# Side-chain changes in a minibinder against a Synechococcus DUF1651 protein

A strand proline, lying among a phenylalanine, a leucine and several arginines, marked the binding site on the target, a DUF1651 domain-containing protein from an unclassified Synechococcus. All structures and outcomes below were predicted by computation, and none was checked by experiment.

Target sequence, possibly a single domain: MQDRSDLTTDRSLHQRGGEGWLVNGAQELVVQFRPFGAAPQSQWVELRTFRWVRPHLPVPQSQRRMPRSSAVDAWQHMLNLGWRRCAAPVR

Starting binder, a helical protein of 77 residues: EDDEAFEEMMRRLRELASKSPDAQRFLRKFEPYFRRWREEYRRARREGDDSWRDVMAKIIESWFDVRDAIQEHFLPP

Backbone model:
């Protein structure tokens, strides 16, 4: 049986509030999507960009904040461009 | 080696701070902490102590906090 999860464009990966990590090995980048703000109804997500060349530490480069809906769009767009989910390179 | 990564992290902060003497003074207050955390990271990695992940997270979080403060409080947009 094949994995068919790629057939569902799946906001379920992103609907957890834009939290997670995407990696692009060809560009040597990893991006963290994290909730921004303490408010329970926070509508902002912070994206932190790191340059990551294994086996070295990820080197933080920049950050930006955007509305949650924009972060959902960016997450999907990045997956379409070949970015992949990954475990946090740091915890 | 990780030394190159750490040096790049600090170089980027110093370059950003170089645009303002107040930012340089602000950054200088944090450099000893980054150096101490770097040594803790090295020790934990060398000894196989999983605490290196927490140390690295602290380094990254502090790096962004310092960079953010410099950009927002000492530099024009």
């Amino acid at each position: 049986m094949q994995d068919r999860s790629d057939l569902t464009t799946d906001r379920s990966l992103h609907q957890r509030g834009g939290e997670g990590w995407l990696v692009n090995g060809a560009q040597e980048l990893v991006v963290q999507f994290r909730p921004f703000g303490a408010a329970p109804q926070s509508q902002w997500v912070e994206l932190r960009t790191f340059r990551w060349v294994r086996p070295h530490l990820p080197v933080p480069q920049s950050q930006r904040r955007m509305p949650r809906s924009s972060a959902v769009d960016a997450w999907q767009h990045m997956l379409n461009l070949g970015w992949r989910r990954c475990a946090a390179p740091v915890r | 080696e990780d030394d190159e990564a750490f040096e790049e992290m600090m170089r980027r902060l110093r370059e950003l701070a170089s645009k303002s003497p107040d930012a340089q003074r602000f950054l200088r207050k944090f450099e000893p902490y980054f150096r101490r955390w770097r040594e803790e990271y090295r020790r934990a990695r060398r000894e196989g102590d999983d605490s290196w992940r927490d140390v690295m997270a602290k380094i990254i979080e502090s790096w962004f906090d310092v960079r953010d403060a410099i950009q927002e409080h000492f530099l024009p947009p």

That proline, target P60, was contacted by binder M9 from helix 1 and by I60, W63 and F64 from helix 3. Each design was made from, and compared with, the reference, meaning the best design up to that point. Changes always refer to binder residues.

## Design 1: E1->D + D2->N + F64->H

At the binder's N-terminus, E1 made a backbone hydrogen bond to target H56 and D2 rested on L57. F64 packed against target R48, F50, P60 and Q63. The design was predicted to bind worse, and no reliable pose emerged. A smaller, polar ring may have suited the F50/P60 surface poorly, although the terminal changes could also have contributed.

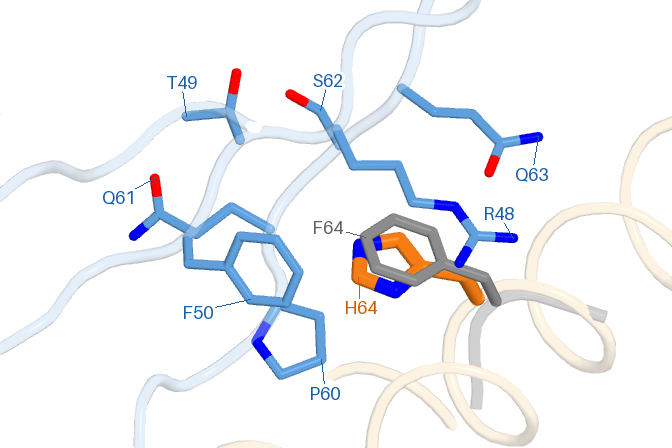
F64->H overlaid on the reference pose near target R48, F50, P60 and Q63, with the old side chain gray, the new one orange and target residues blue. These views use one predicted model apiece and draw its polar contacts as dashes; the text counts only contacts that most of the models share.

## Design 2: E40->K

Binder E40, in helix 2, had no persistent contact with the target. Reversing its charge gave a design predicted to bind far better, which became the reference. K40 also stayed clear of the target. Elsewhere, binder R67 gained packing on target S62, while M56 lost V90 and A57 largely withdrew from R91. These shifts did not explain so large a gain.

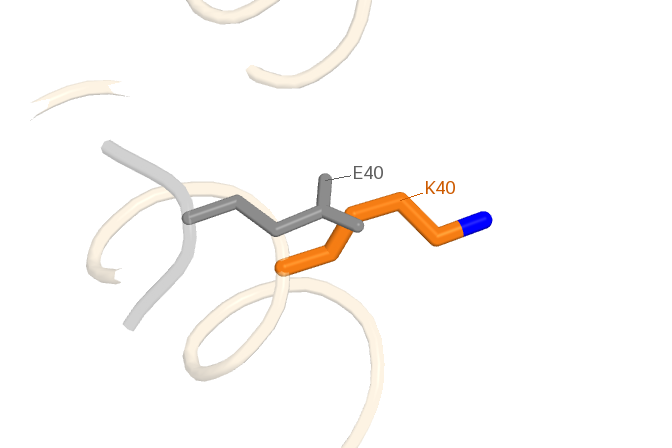
E40->K, with no target residue near enough to be drawn.

## Design 3: Y41->F + A57->G + E61->A

Binder Y41, in helix 2, grazed target L57. In helix 3, A57 grazed target R91 and E61 formed salt bridges with R34 and R48. The combination was predicted to bind much worse and could not be placed with confidence. Losing the carboxylate that faced the arginines was a plausible cause, as was glycine's tendency to weaken helices.

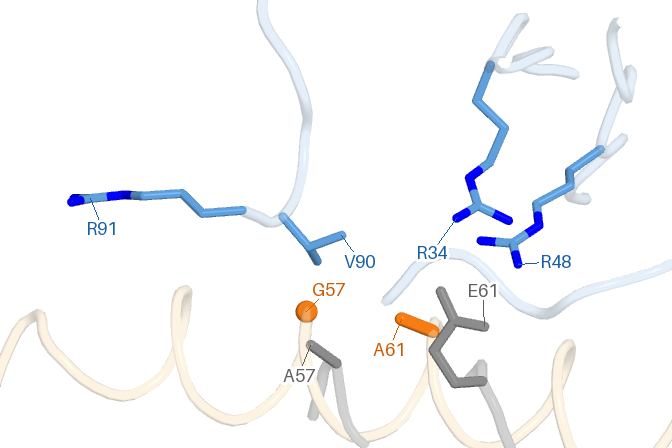
E61->A and A57->G beside target R34, R48, V90 and R91.

## Design 4: F64->R

The ring of binder F64 lay against target R48, F50, P60, S62 and Q63. With arginine there, the binder was predicted to bind far worse, and its position became uncertain. The change probably removed useful nonpolar packing while bringing a positive charge near R48.

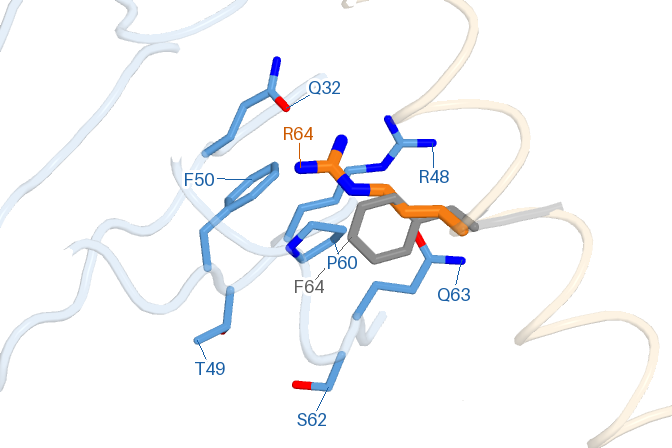
F64->R overlaid on the reference pose among target R48, F50, P60, S62 and Q63.

## Design 5: A5->N + M56->Y + W63->V

Binder A5, in helix 1, lightly touched target L57 and V59. In helix 3, M56 packed on L57, and W63 on P60 and Q61. This design was predicted to bind better and replaced the reference, carrying all three changes forward.

Y56 packed on target L57 and V90 and hydrogen-bonded to the backbone of P58. N5 settled on V59, and the smaller V63 retained P60. Binder W52 also took up a contact with L57, while D2 lost one. Tyrosine seemed well matched to a nonpolar loop with an available backbone carbonyl, but the gain could not be assigned to one change.

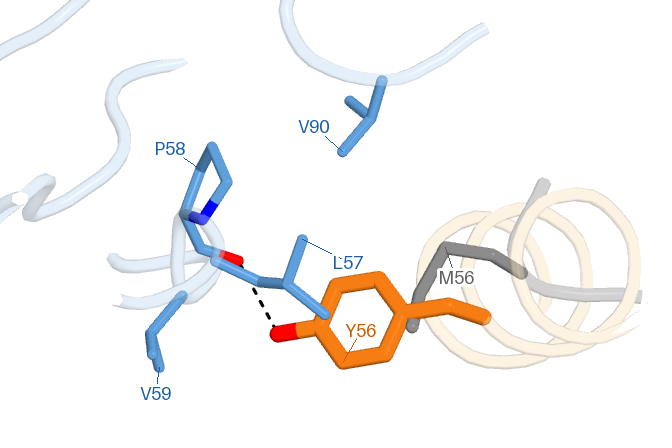
M56->Y beside target L57, P58, V59 and V90.

## Design 6: R12->F + Y56->F + I60->H

Binder R12, in helix 1, rested on target Q61. Y56 touched L57 and V90 and bonded to P58, while I60 packed on F50, P60 and V90. Together the changes were predicted to make binding much worse, leaving no dependable pose. Phenylalanine could not make the tyrosine's hydrogen bond, and histidine brought polarity to a hydrophobic patch; either may have mattered.

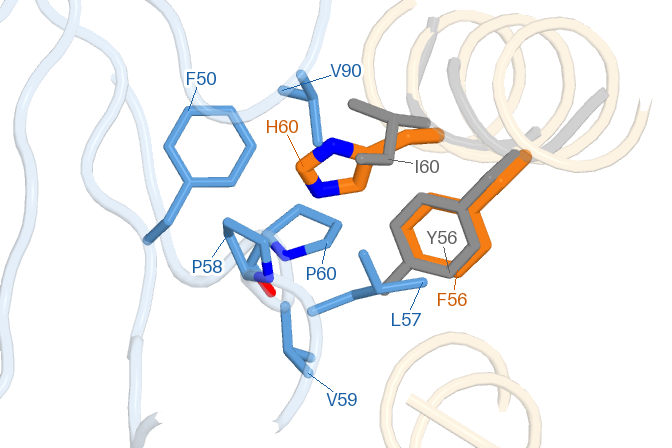
I60->H and Y56->F overlaid on the reference pose near target F50, L57, P58, P60 and V90.

## Design 7: R53->D

Binder R53 sat in helix 3 without a lasting target contact. The aspartate variant was predicted to bind far worse and had no trustworthy placement. Contacts offered no explanation, though aspartate's low helix propensity might have unsettled the main binding helix.

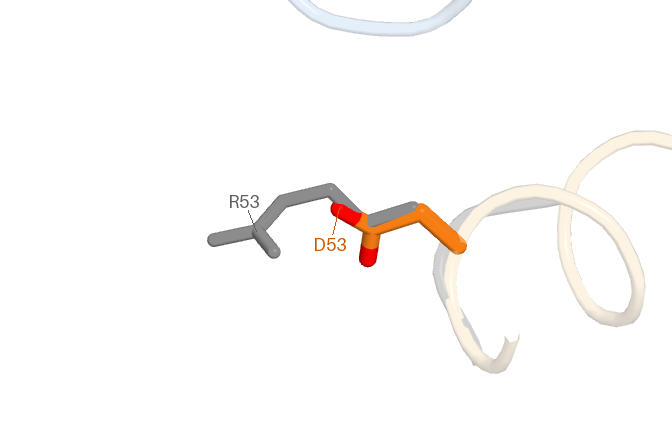
R53->D overlaid on the reference pose, with no target residue within drawing range.

## Design 8: F64->N

Binder F64 still covered target R48, F50, P60 and Q63. Asparagine in its place was predicted to bind much worse, with no convincing pose. Because asparagine is neutral, repulsion from R48 could not be the whole story at this position. Histidine, arginine and asparagine all lacked the large nonpolar face that this patch appeared to need.

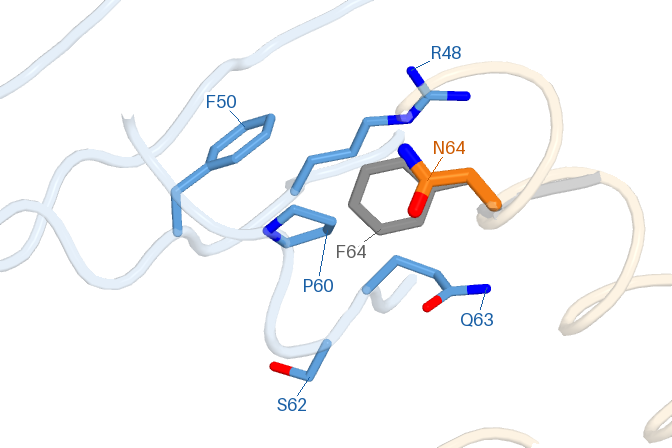
F64->N overlaid on the reference pose beside target R48, F50, P60, S62 and Q63.

## Design 9: Y56->F

This change removed only the hydroxyl of binder Y56, the residue that packed on target L57 and V90 and bonded to the P58 backbone. The result was predicted to bind far worse, and the pose was no longer well defined. Since the ring remained, the hydrogen bond was probably important, and its loss could have sufficed to explain design 6. Methionine had supported a pose without that bond in earlier designs, so the dependence may have been specific to a rigid ring or to this reference.

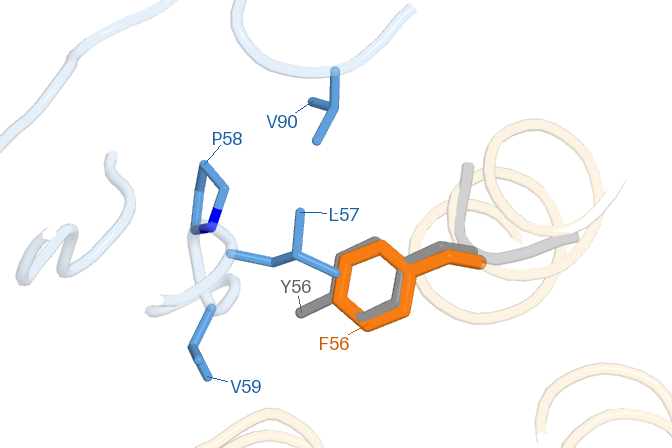
Y56->F overlaid on the reference pose near target L57, P58, V59 and V90.

## Design 10: R12->Y

Binder R12 leaned on target Q61. With tyrosine there, the design was predicted to bind about as well as the reference, which was retained. Y12 packed on Q61 and S62, while binder V63 lost its contact with P60. The position apparently needed no positive charge, and the gained and lost packing may have balanced.

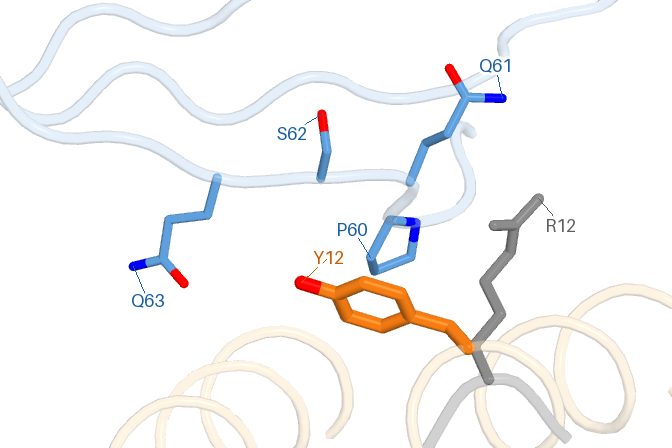
R12->Y beside target P60, Q61, S62 and Q63.

## Design 11: E8->D + E61->R + D68->R

Binder E8, in helix 1, packed on target V59, and E61 paired with R34 and R48. D68, in helix 3, bonded to Q63 and formed a salt bridge with R65, despite the like charge of target E46 nearby. The design was predicted to bind much worse and found no secure pose. Both charge reversals set arginine against arginine, which probably outweighed any attraction to E46, though neither was tested alone.

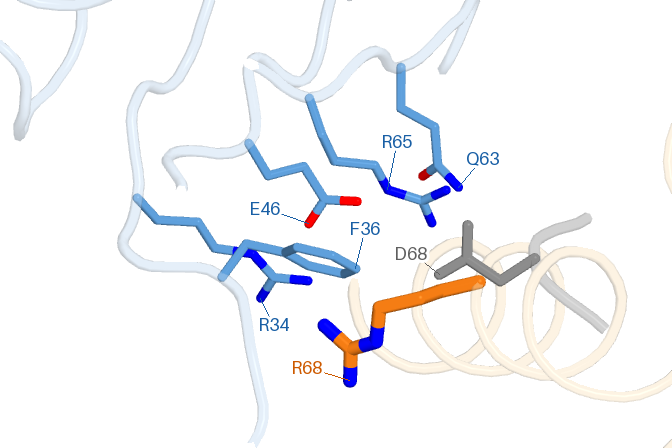
D68->R near target R34, F36, E46, Q63 and R65.

## Design 12: Y56->H

Binder Y56 spanned target L57 and V90 while bonding to the P58 backbone. The histidine variant was predicted to bind far worse, without a reliable placement. Histidine can donate a hydrogen bond, but it was probably too short to reach the same carbonyl and offered less nonpolar surface.

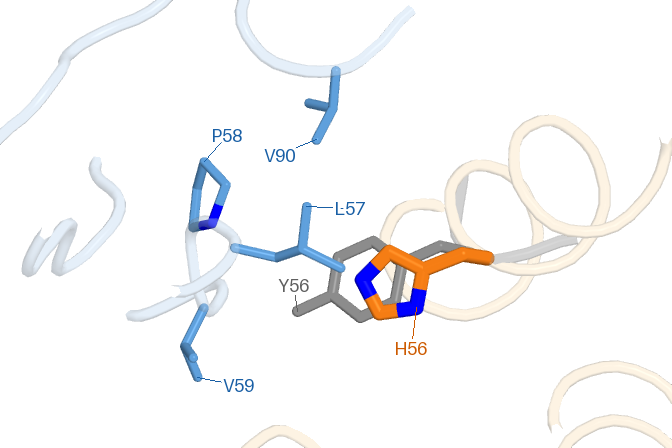
Y56->H overlaid on the reference pose near target L57, P58, V59 and V90.

## Design 13: Y56->K + A57->V + F64->N

Along helix 3, binder Y56 engaged target L57, P58 and V90, A57 touched R91, and F64 covered R48, F50, P60 and Q63. This combination was predicted to bind much worse, and its pose was unresolved. F64->N had been as damaging by itself, so little could be inferred about K56 or V57.

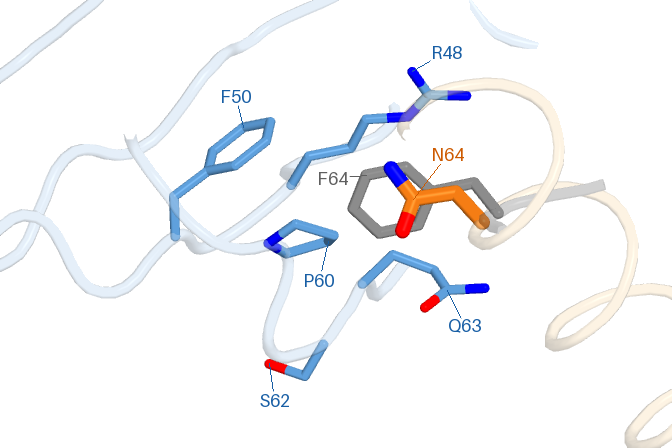
F64->N overlaid on the reference pose among target R48, F50, P60, S62 and Q63.

## Design 14: Y41->I + E61->I + R67->K

Binder Y41 brushed target L57, E61 bridged R34 and R48, and R67, in helix 3, packed against and hydrogen-bonded to Q63. With all three replaced, the binder was predicted to bind far worse and could not be confidently positioned. As in designs 3 and 11, the E61 carboxylate was gone, making it a likely common cause, although no design isolated it.

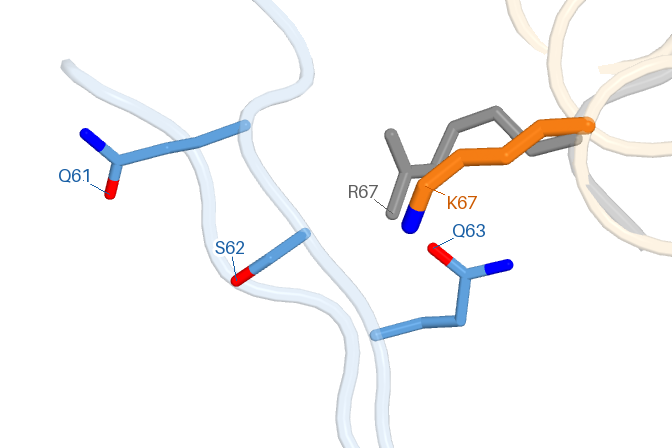
R67->K overlaid on the reference pose beside target Q61, S62 and Q63.

## Design 15: E1->S

By this stage, binder E1 in the N-terminal loop had no stable target contact. The serine variant was predicted to bind better and became the reference. S1 only skimmed target H56, too slight a contact to account for the improvement.

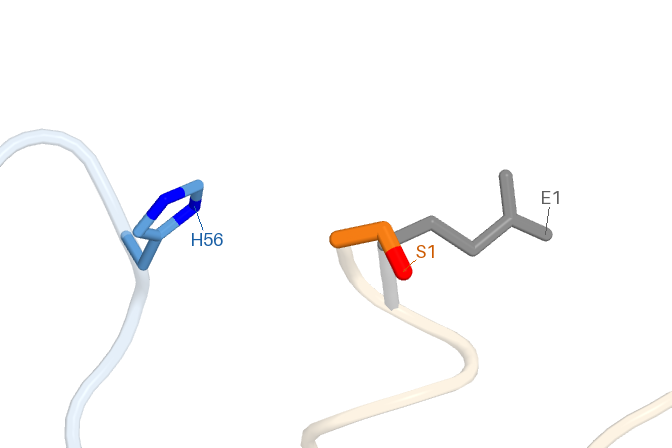
E1->S beside target H56.

## Design 16: D22->G + I60->V + R67->Q

Binder D22, in helix 2, made no sustained target contact. I60 packed on target F50, P60 and V90, and R67 hydrogen-bonded to Q63 and the Q61 backbone. Predicted binding was essentially unchanged, and the reference was kept.

G22 remained outside the interface, V60 kept F50 and P60 but not V90, and Q67 kept the Q61 bond. Binder Y56 lost V90, and F64 lost a backbone hydrogen bond to Q63. Meanwhile, binder Y41 gained packing on L57 and R53 on V90, perhaps compensating. Valine and glutamine seemed to preserve enough of the original chemistry.

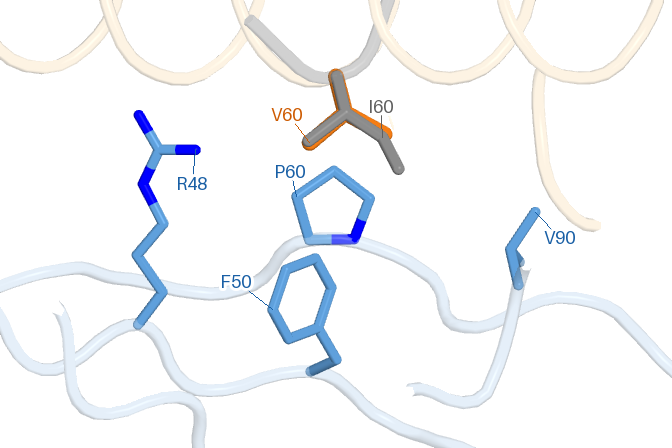
I60->V near target R48, F50, P60 and V90.

## Final design: E1->S + A5->N + E40->K + M56->Y + W63->V

Design 15 was the best overall. It had a confidently modelled interface and was predicted to bind far better than the starting binder.

Final sequence: SDDENFEEMMRRLRELASKSPDAQRFLRKFEPYFRRWREKYRRARREGDDSWRDVYAKIIESVFDVRDAIQEHFLPP

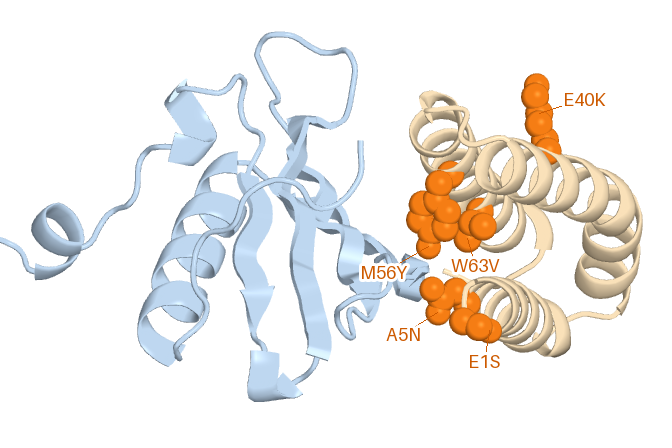
The final complex, with the target pale blue, the binder pale orange and side chains that differ from the start as orange spheres.

## What the predictions favored at this site

Helix 3 carried most of the interface. The predictions favored phenylalanine at binder position 64, over target F50 and P60, with an aliphatic residue at 60 and further packing from M9 and V63. At 56 they favored tyrosine, able both to pack on L57 and to reach the P58 backbone. These two aromatic positions had the clearest support from single changes.

Around this core, acidic binder residues faced target arginines: E61 with R34 and R48, D68 with R65 and, in the final model, E8 with R51 and D54 with R91. Evidence for keeping E61 and D68 came only from combined changes. Position 12 accepted arginine or tyrosine, and position 67 accepted arginine or, alongside other changes, glutamine.

The predictions argued against polar or charged residues at 64, phenylalanine or histidine at 56, and removing or reversing the charges opposite the arginines. They also favored K40 and S1 and disfavored aspartate at 53, preferences that direct contacts did not explain.